# Mutations in a nanobody against molybdenum cofactor guanylyltransferase

The nanobody covers a surface of helices, loops and strands on molybdenum cofactor guanylyltransferase from Alphaproteobacteria, where nonpolar side chains lie among charged ones. All structures are predicted, and every outcome is computed from them rather than measured.

Target sequence: MMVAAVILAGGRATRMGGGDKPLLALRDRPLLAHVIDRLDPQVEAMAISANGDPARFAAYDLPVLPDATPDFPGPLAGIVAGMDWAAAKGFSHILSAPGDTPFLPADLVVRLARHPFAMAESRGRKHPVVALWPVVLREAIRKALAGGERRVGRVAAEFGARSVRFDGPEDPFFNVNTPEDLDEAQNRLAT

Starting nanobody: QVQLVESGGGMVQPGGSLRLSCAASGFTFPALMMSWVRRAPGKGPEWVSVIIPELDMADYADSVEGRFTISRDNAKNTLYLQMNSLKPEDTALYYCARWVEDSSRTVETYWGQGTQVTVSS

Predicted structure:
Amino acid sequence: MMVAAVILAGGRATRMGGGDKPLLALRDRPLLAHVIDRLDPQVEAMAISANGDPARFAAYDLPVLPDATPDFPGPLAGIVAGMDWAAAKGFSHILSAPGDTPFLPADLVVRLARHPFAMAESRGRKHPVVALWPVVLREAIRKALAGGERRVGRVAAEFGARSVRFDGPEDPFFNVNTPEDLDEAQNRLAT
Amino acid sequence: QVQLVESGGGMVQPGGSLRLSCAASGFTFPALMMSWVRRAPGKGPEWVSVIIPELDMADYADSVEGRFTISRDNAKNTLYLQMNSLKPEDTALYYCARWVEDSSRTVETYWGQGTQVTVSS
Repeated sequence: MMVAAVILAGGRATRMGGGDKPLLALRDRPLLAHVIDRLDPQVEAMAISANGDPARFAAYDLPVLPDATPDFPGPLAGIVAGMDWAAAKGFSHILSAPGDTPFLPADLVVRLARHPFAMAESRGRKHPVVALWPVVLREAIRKALAGGERRVGRVAAEFGARSVRFDGPEDPFFNVNTPEDLDEAQNRLAT
Repeated sequence: QVQLVESGGGMVQPGGSLRLSCAASGFTFPALMMSWVRRAPGKGPEWVSVIIPELDMADYADSVEGRFTISRDNAKNTLYLQMNSLKPEDTALYYCARWVEDSSRTVETYWGQGTQVTVSS
């Protein structure tokens, strides 16, 4: 299995002053930099899924992938664009992850890769945007997106994603949405 | 001409067994992924099992794990679903699906017509 990471960096910081949420600072580094550091040892290549000016991500020296179909915004569009890119590079799978999840497990890919298609779960909650996708699904998912589907969890379940539990004292899929979340993330780094 | 033909459905009592077959013909390229999907009365499609042949990896829905087994015979170009310990809630129309890369490098999904499984006393 050859896996490339696709980091979904299209989130907006609407509850934290606007702008790109993955570029908000956590301990003087963007959230995205933390996500990249967590994924880089686990995958063969990485790309950033985002629309708009790619120059805002230039510091990372990674491909920036716009949505394949701009009429269908959301994480599924970024996942499809990532699969197209990865398939063209000869990868069998992508790992999708949000750019605002700075505490991804170090064994994320190894554990998901025990299954042909898998999504993460923690504390009884599924995290379908954190998932290992076979790139062969790209056309089927593109058709679902064109037919109006936007729900990543429903698509993943429909096409047979296994749920894999990541239990621990802290939620590794904690995402930063609010100033309170950012404070919590800073506290986790201090300990 | 590309065809998928399911067979092996029927009526069976709870606790019984059936083996479904899905024979493929007319495909130029091997399947990249294959699955069984079912549709119960009044419900939408539900995947049952998946296999990625190149990785020799298979998986199952929670509702059937431990009772159903997906397998294939490459020489016969046939996909199987062995269904044991059948329950009334397994009553559905069962479809096989294949994901195949065509001559234009596009992945296409092919479906069979379905085979009916009815589990009742």

Numbering is sequential along each chain and follows no antibody scheme. Initially, the binder's CDR2 loop lies around target Pro116, while CDR1 and CDR3 reach the helix carrying target Val136 and Leu137.

## D59P

D59P is predicted to be deleterious relative to the starting design. In CDR2, Asp59 hydrogen-bonds to target His115, rests against Pro116 and forms a salt bridge with Arg162. Proline cannot make these polar interactions and constrains the backbone, which may explain why the candidate has no reliable pose.

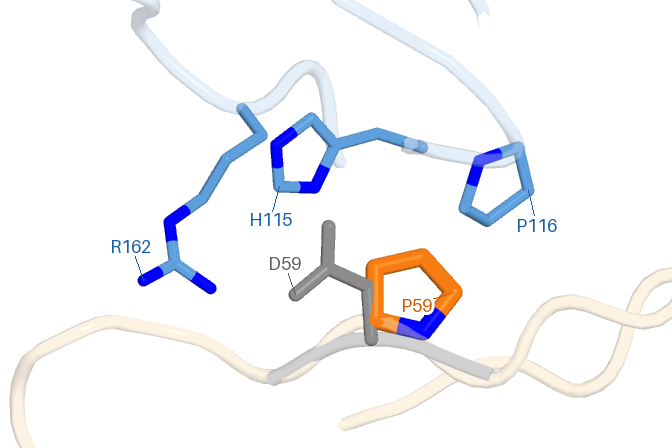
D59P is overlaid on the earlier pose, with the old side chain gray, the new one orange, and target His115, Pro116 and Arg162 blue. Here and below, any dashes link polar atoms that lie close in one sampled model; only those that persist from model to model count as bonds in the text.

## E108W

E108W is inferior by the score. The mutation replaces a CDR3 salt bridge to target Lys143 with a bulky, uncharged ring. The candidate's placement is uncertain, so the effects of charge and size cannot be separated.

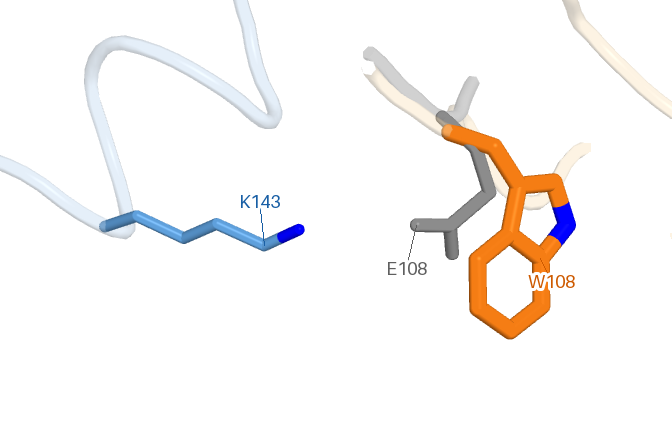
E108W is superimposed on the earlier pose beside target Lys143.

## L32Y, L55Y and W99Y

Together, L32Y, L55Y and W99Y give a predicted loss. Beforehand, binder Leu32 touches target Val136, Leu55 touches target Met1, and Trp99 lies against target Leu137 and Phe159. Tyrosine hydroxyls may suit these nonpolar partners poorly, but the complex is not dependably modelled and no single mutation can be blamed.

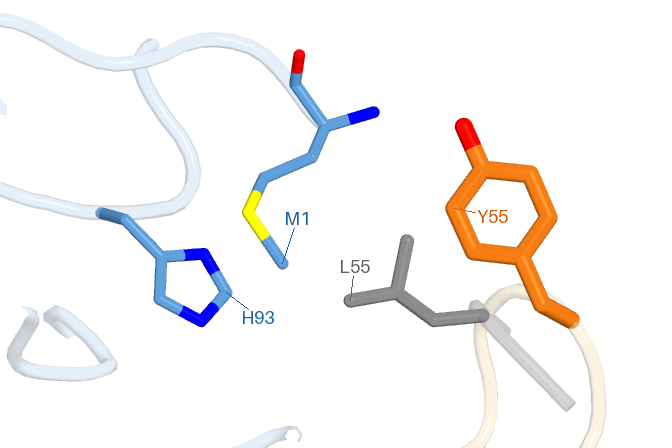
L55Y is overlaid on the earlier pose near target Met1 and His93.

## D59Y

The D59Y candidate is inferior by the score. Its docking is unresolved, but a large ring plausibly fits badly where binder Asp59 meets target His115, Pro116 and Arg162.

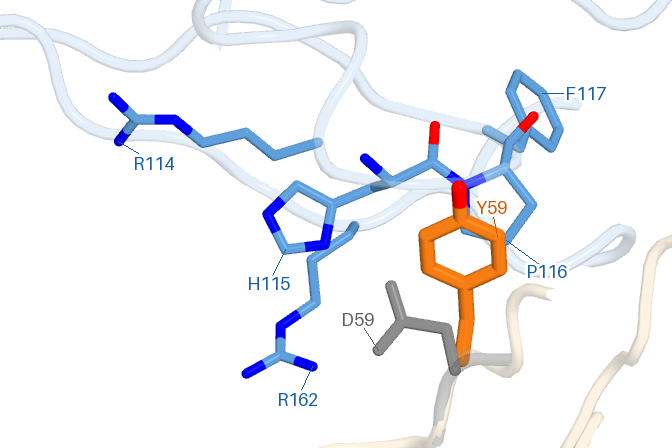
D59Y is placed on the earlier pose among target His115, Pro116, Phe117 and Arg162.

## V107M

V107M brings a predicted loss. Val107 in CDR3 only grazes target Val136, Arg138 and Glu139, and the methionine candidate has no trustworthy pose. These faint contacts do not explain the result.

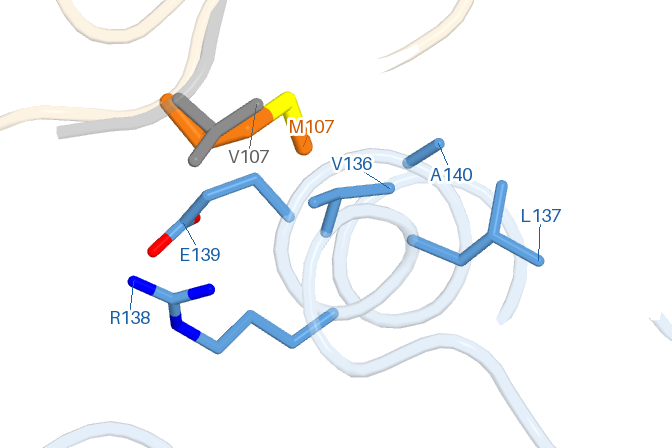
V107M is overlaid on the earlier pose along target Val136 to Ala140.

## L32W, I52L and D59N

The combination of L32W, I52L and D59N is predicted to be deleterious. It enlarges the CDR1 side chain on target Val136, reshapes the CDR2 side chain on target Pro116 and Pro134, and removes a charge paired with target Arg162. No clear binding mode emerges, and the individual effects remain unknown.

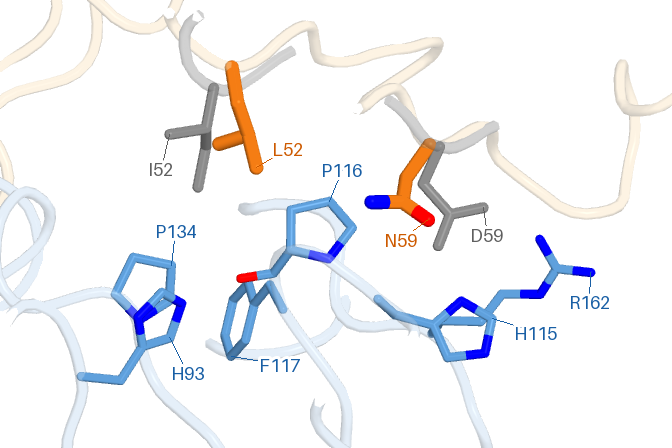
D59N and I52L are superimposed on the earlier pose near target His115, Pro116, Pro134 and Arg162.

## M57L

By the score, M57L is inferior. Met57 in CDR2 nestles against target Met1, Arg114, His115 and Pro116. The shorter, branched leucine may fail to span this patch, although its placement is too uncertain to confirm that.

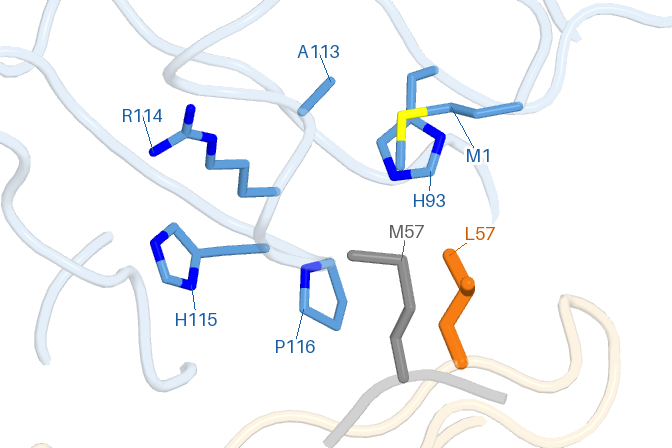
M57L is shown with target Met1, Arg114, His115 and Pro116.

## L55S

A predicted loss follows from L55S. Leu55 in CDR2 leans on target Met1, and a small, polar serine probably gives up that hydrophobic contact. The candidate cannot be positioned reliably, and the starting sequence remains the best design so far.

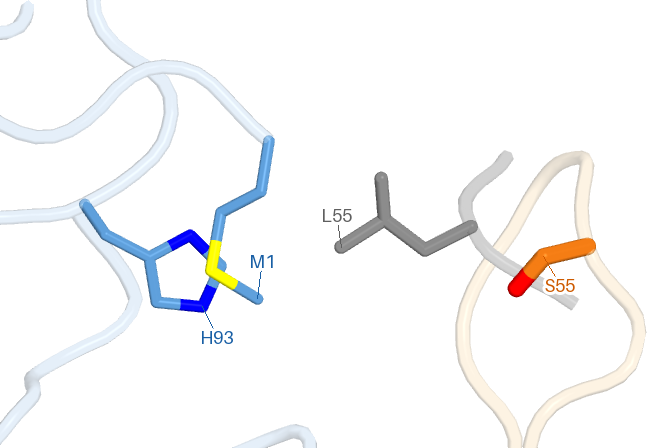
L55S is overlaid on the earlier pose beside target Met1 and His93.

## D59S

D59S gives a large predicted gain and becomes the best design so far. Binder Ser59 stays against target Pro116 but lacks aspartate's hydrogen bond to His115 and salt bridge to Arg162. Lost contacts do not explain a gain. One possibility is that, in this sequence, stripping water from the carboxylate costs more than its interactions return, and serine avoids that cost without tyrosine's bulk or proline's rigidity.

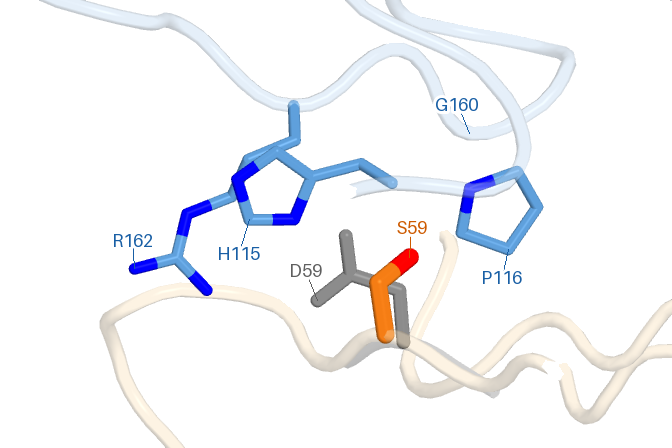
D59S is shown with target His115, Pro116, Gly160 and Arg162.

## W99L

Added to the Ser59 design, W99L is predicted to be beneficial and is carried forward. In CDR3, Trp99 contacts target Leu137 and Phe159, whereas Leu99 meets Ala140. Binder Glu101 and Arg105 now reach target Glu139, binder Leu55 moves from target Met1 to His93, and binder Leu32 and Met33 lose their packing against target Val136. The smaller side chain appears to let the nanobody settle differently on the helix.

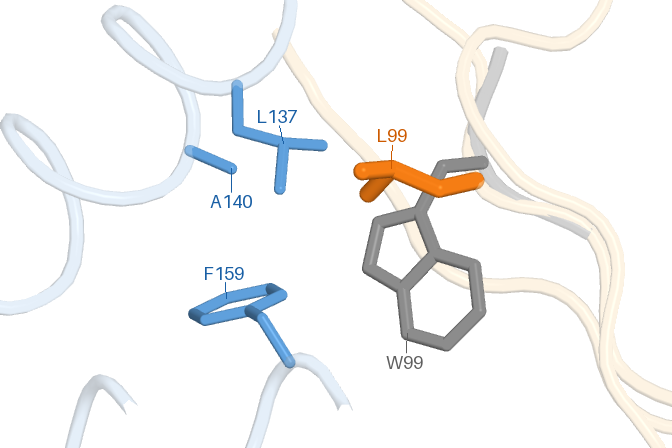
W99L is shown near target Leu137, Ala140 and Phe159, with the old binder laid onto the new pose.

## S59D

S59D produces a large predicted loss against the best design so far. Binder Asp59 regains the hydrogen bond to target His115 and the salt bridge to Arg162, while keeping contact with Pro116. Serine is thus favored with either tryptophan or leucine at binder position 99, despite aspartate's richer contacts.

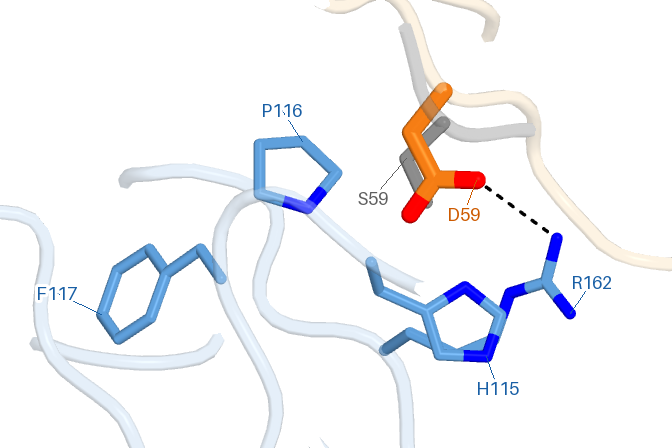
S59D is shown with target His115, Pro116, Phe117 and Arg162.

## I52V, S59W and V107I

The candidate carrying I52V, S59W and V107I is far inferior by the score. Binder Ile52 and Ser59 both adjoin target Pro116, while binder Val107 by now lies along target Glu139, Ala140 and Lys143. Crowding by tryptophan or altered aliphatic packing could contribute, but there is no dependable structure to distinguish them.

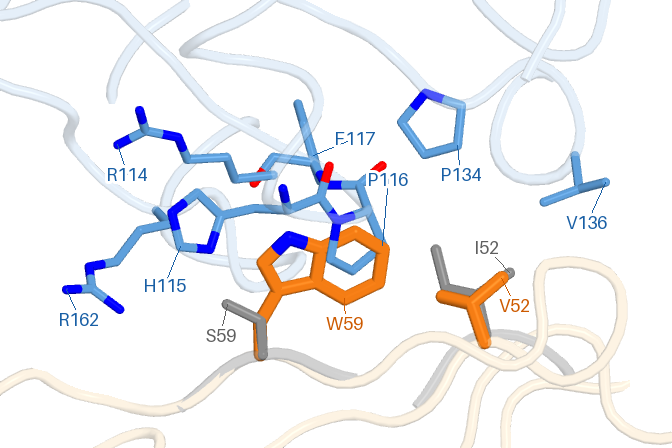
S59W and I52V are overlaid on the earlier pose near target His115, Pro116, Pro134 and Arg162.

## S59D, E101Q and E108L

With S59D, E101Q and E108L, the candidate is superior by the score and becomes the best design so far. Binder Asp59 again bonds to target His115 and Arg162. In CDR3, Gln101 keeps the contact with target Glu139 without glutamate's like charge, while Leu108 gives up the salt bridge to target Lys143 and finds no stable partner. Binder Trp47 gains contact with target Arg162, binder Val107 loses its packing against target Lys143, and binder Arg105 approaches the like-charged target Arg142.

Since S59D alone is deleterious, the gain seems to depend on one or both CDR3 mutations. Relief of repulsion at target Glu139 is a plausible cause, but no candidate isolates it.

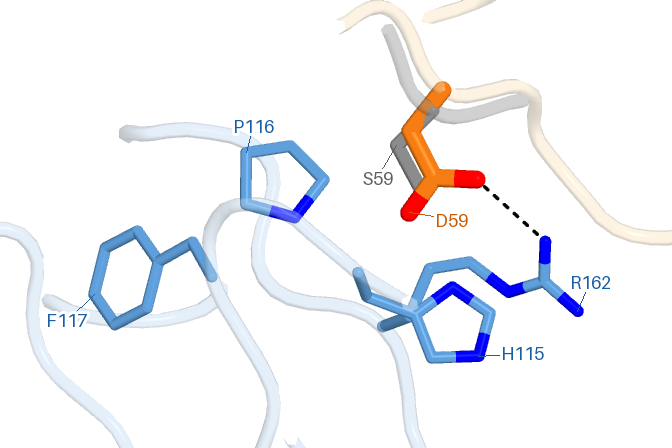
S59D is drawn beside target His115, Pro116, Phe117 and Arg162.

## M33L

M33L is predicted to be neutral and is not retained. Either CDR1 side chain rests on target Phe159, suggesting that both supply adequate nonpolar surface. Binder Trp47 loses contact with target Arg162 at no evident cost.

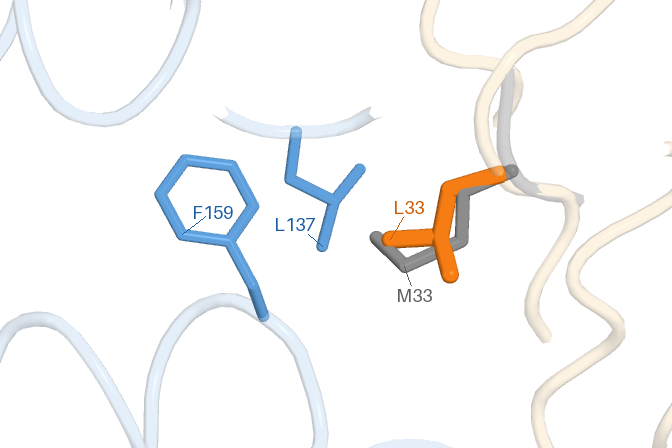
M33L is shown with target Leu137 and Phe159.

## L32V, M33V and R105Y

L32V, M33V and R105Y are jointly predicted to be strongly deleterious. Beforehand, binder Leu32 brushes target Val136 and Leu137, Met33 touches target Phe159, and Arg105 forms a salt bridge with target Glu139. Shorter CDR1 side chains and the missing positive charge may both matter, but the new pose is unresolved.

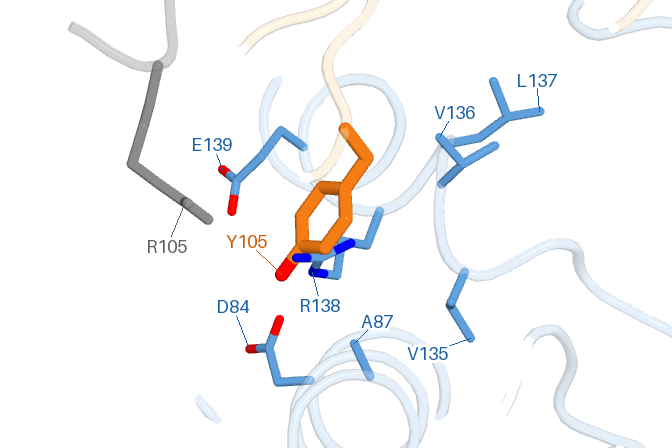
R105Y is superimposed on the earlier pose near target Asp84, Ala87 and Val135 to Glu139.

## R105Q

R105Q results in a predicted loss. Arg105 in CDR3 pairs with target Glu139, which glutamine scarcely reaches, and binder Trp47 and Asp59 also lose packing against target Arg162. The salt bridge may be worth more than any repulsion from nearby target Arg138 and Arg142.

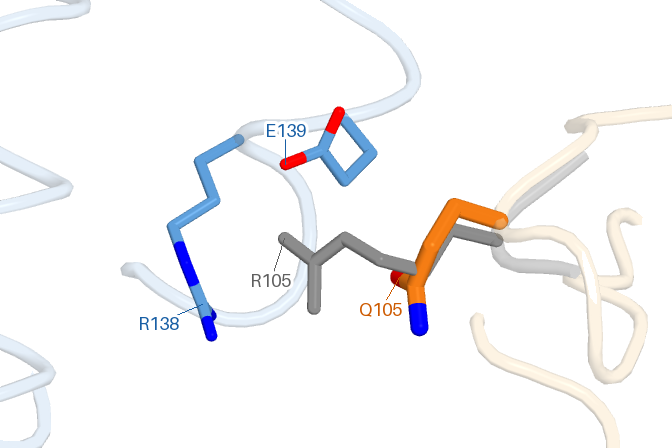
R105Q is shown with target Arg138 and Glu139.

## E54R

E54R is far inferior by the score. Both side chains at this CDR2 position contact target Val136, but arginine brings a positive charge close to target Arg138. Repulsion is the likely explanation.

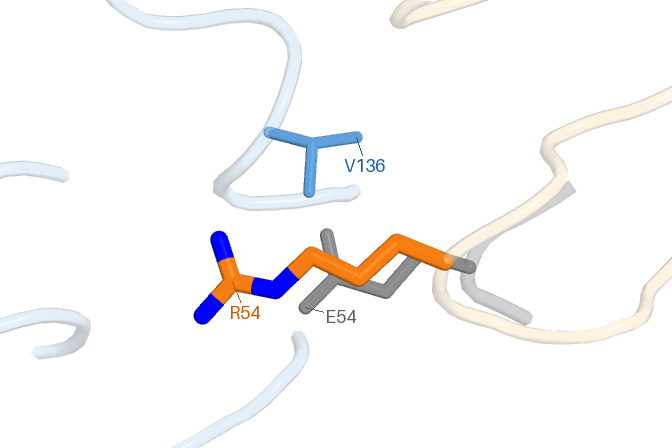
E54R is shown beside target Val136.

## Final design and target preferences

The best design overall is the candidate from S59D, E101Q and E108L, which is far superior to the start by the score and has a confidently predicted interface. Because position 59 returns to aspartate, its net mutations are W99L, E101Q and E108L.

Final nanobody: QVQLVESGGGMVQPGGSLRLSCAASGFTFPALMMSWVRRAPGKGPEWVSVIIPELDMADYADSVEGRFTISRDNAKNTLYLQMNSLKPEDTALYYCARLVQDSSRTVLTYWGQGTQVTVSS

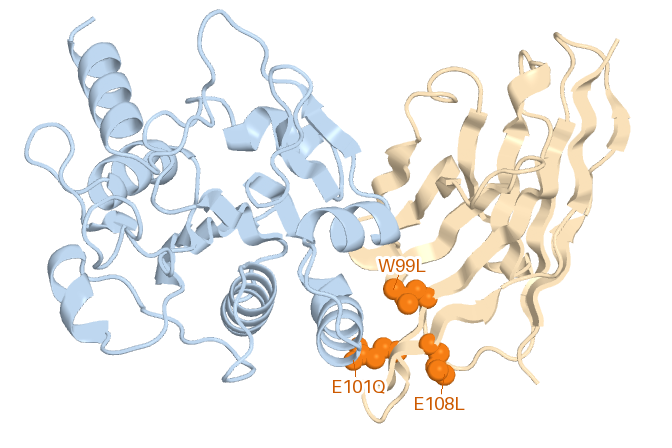
The final complex has the target in pale blue, the binder in pale orange and the side chains that differ from the start as orange spheres.

The predictions favor nonpolar CDR2 side chains, with Ile52, Leu55 and Met57 covering the target patch around Met1, His93, Pro116 and Pro134. Methionine or leucine at binder position 33 serves target Phe159. The framework residues Trp47, Tyr60, Asp62 and Glu65 engage target Arg162, although no mutation tests them.

Along the target helix bearing Glu139 and Ala140, the favored binder has leucine rather than tryptophan at 99, arginine at 105 and valine at 107. Serine is preferred at binder position 59 while Glu101 and Glu108 remain. Aspartate is accommodated alongside Gln101 and Leu108, a setting in which serine is untested.

In the binder, the predictions disfavor proline or a large ring at 59, arginine at 54, serine at 55, leucine at 57, glutamine at 105, methionine at 107 and tryptophan at 108.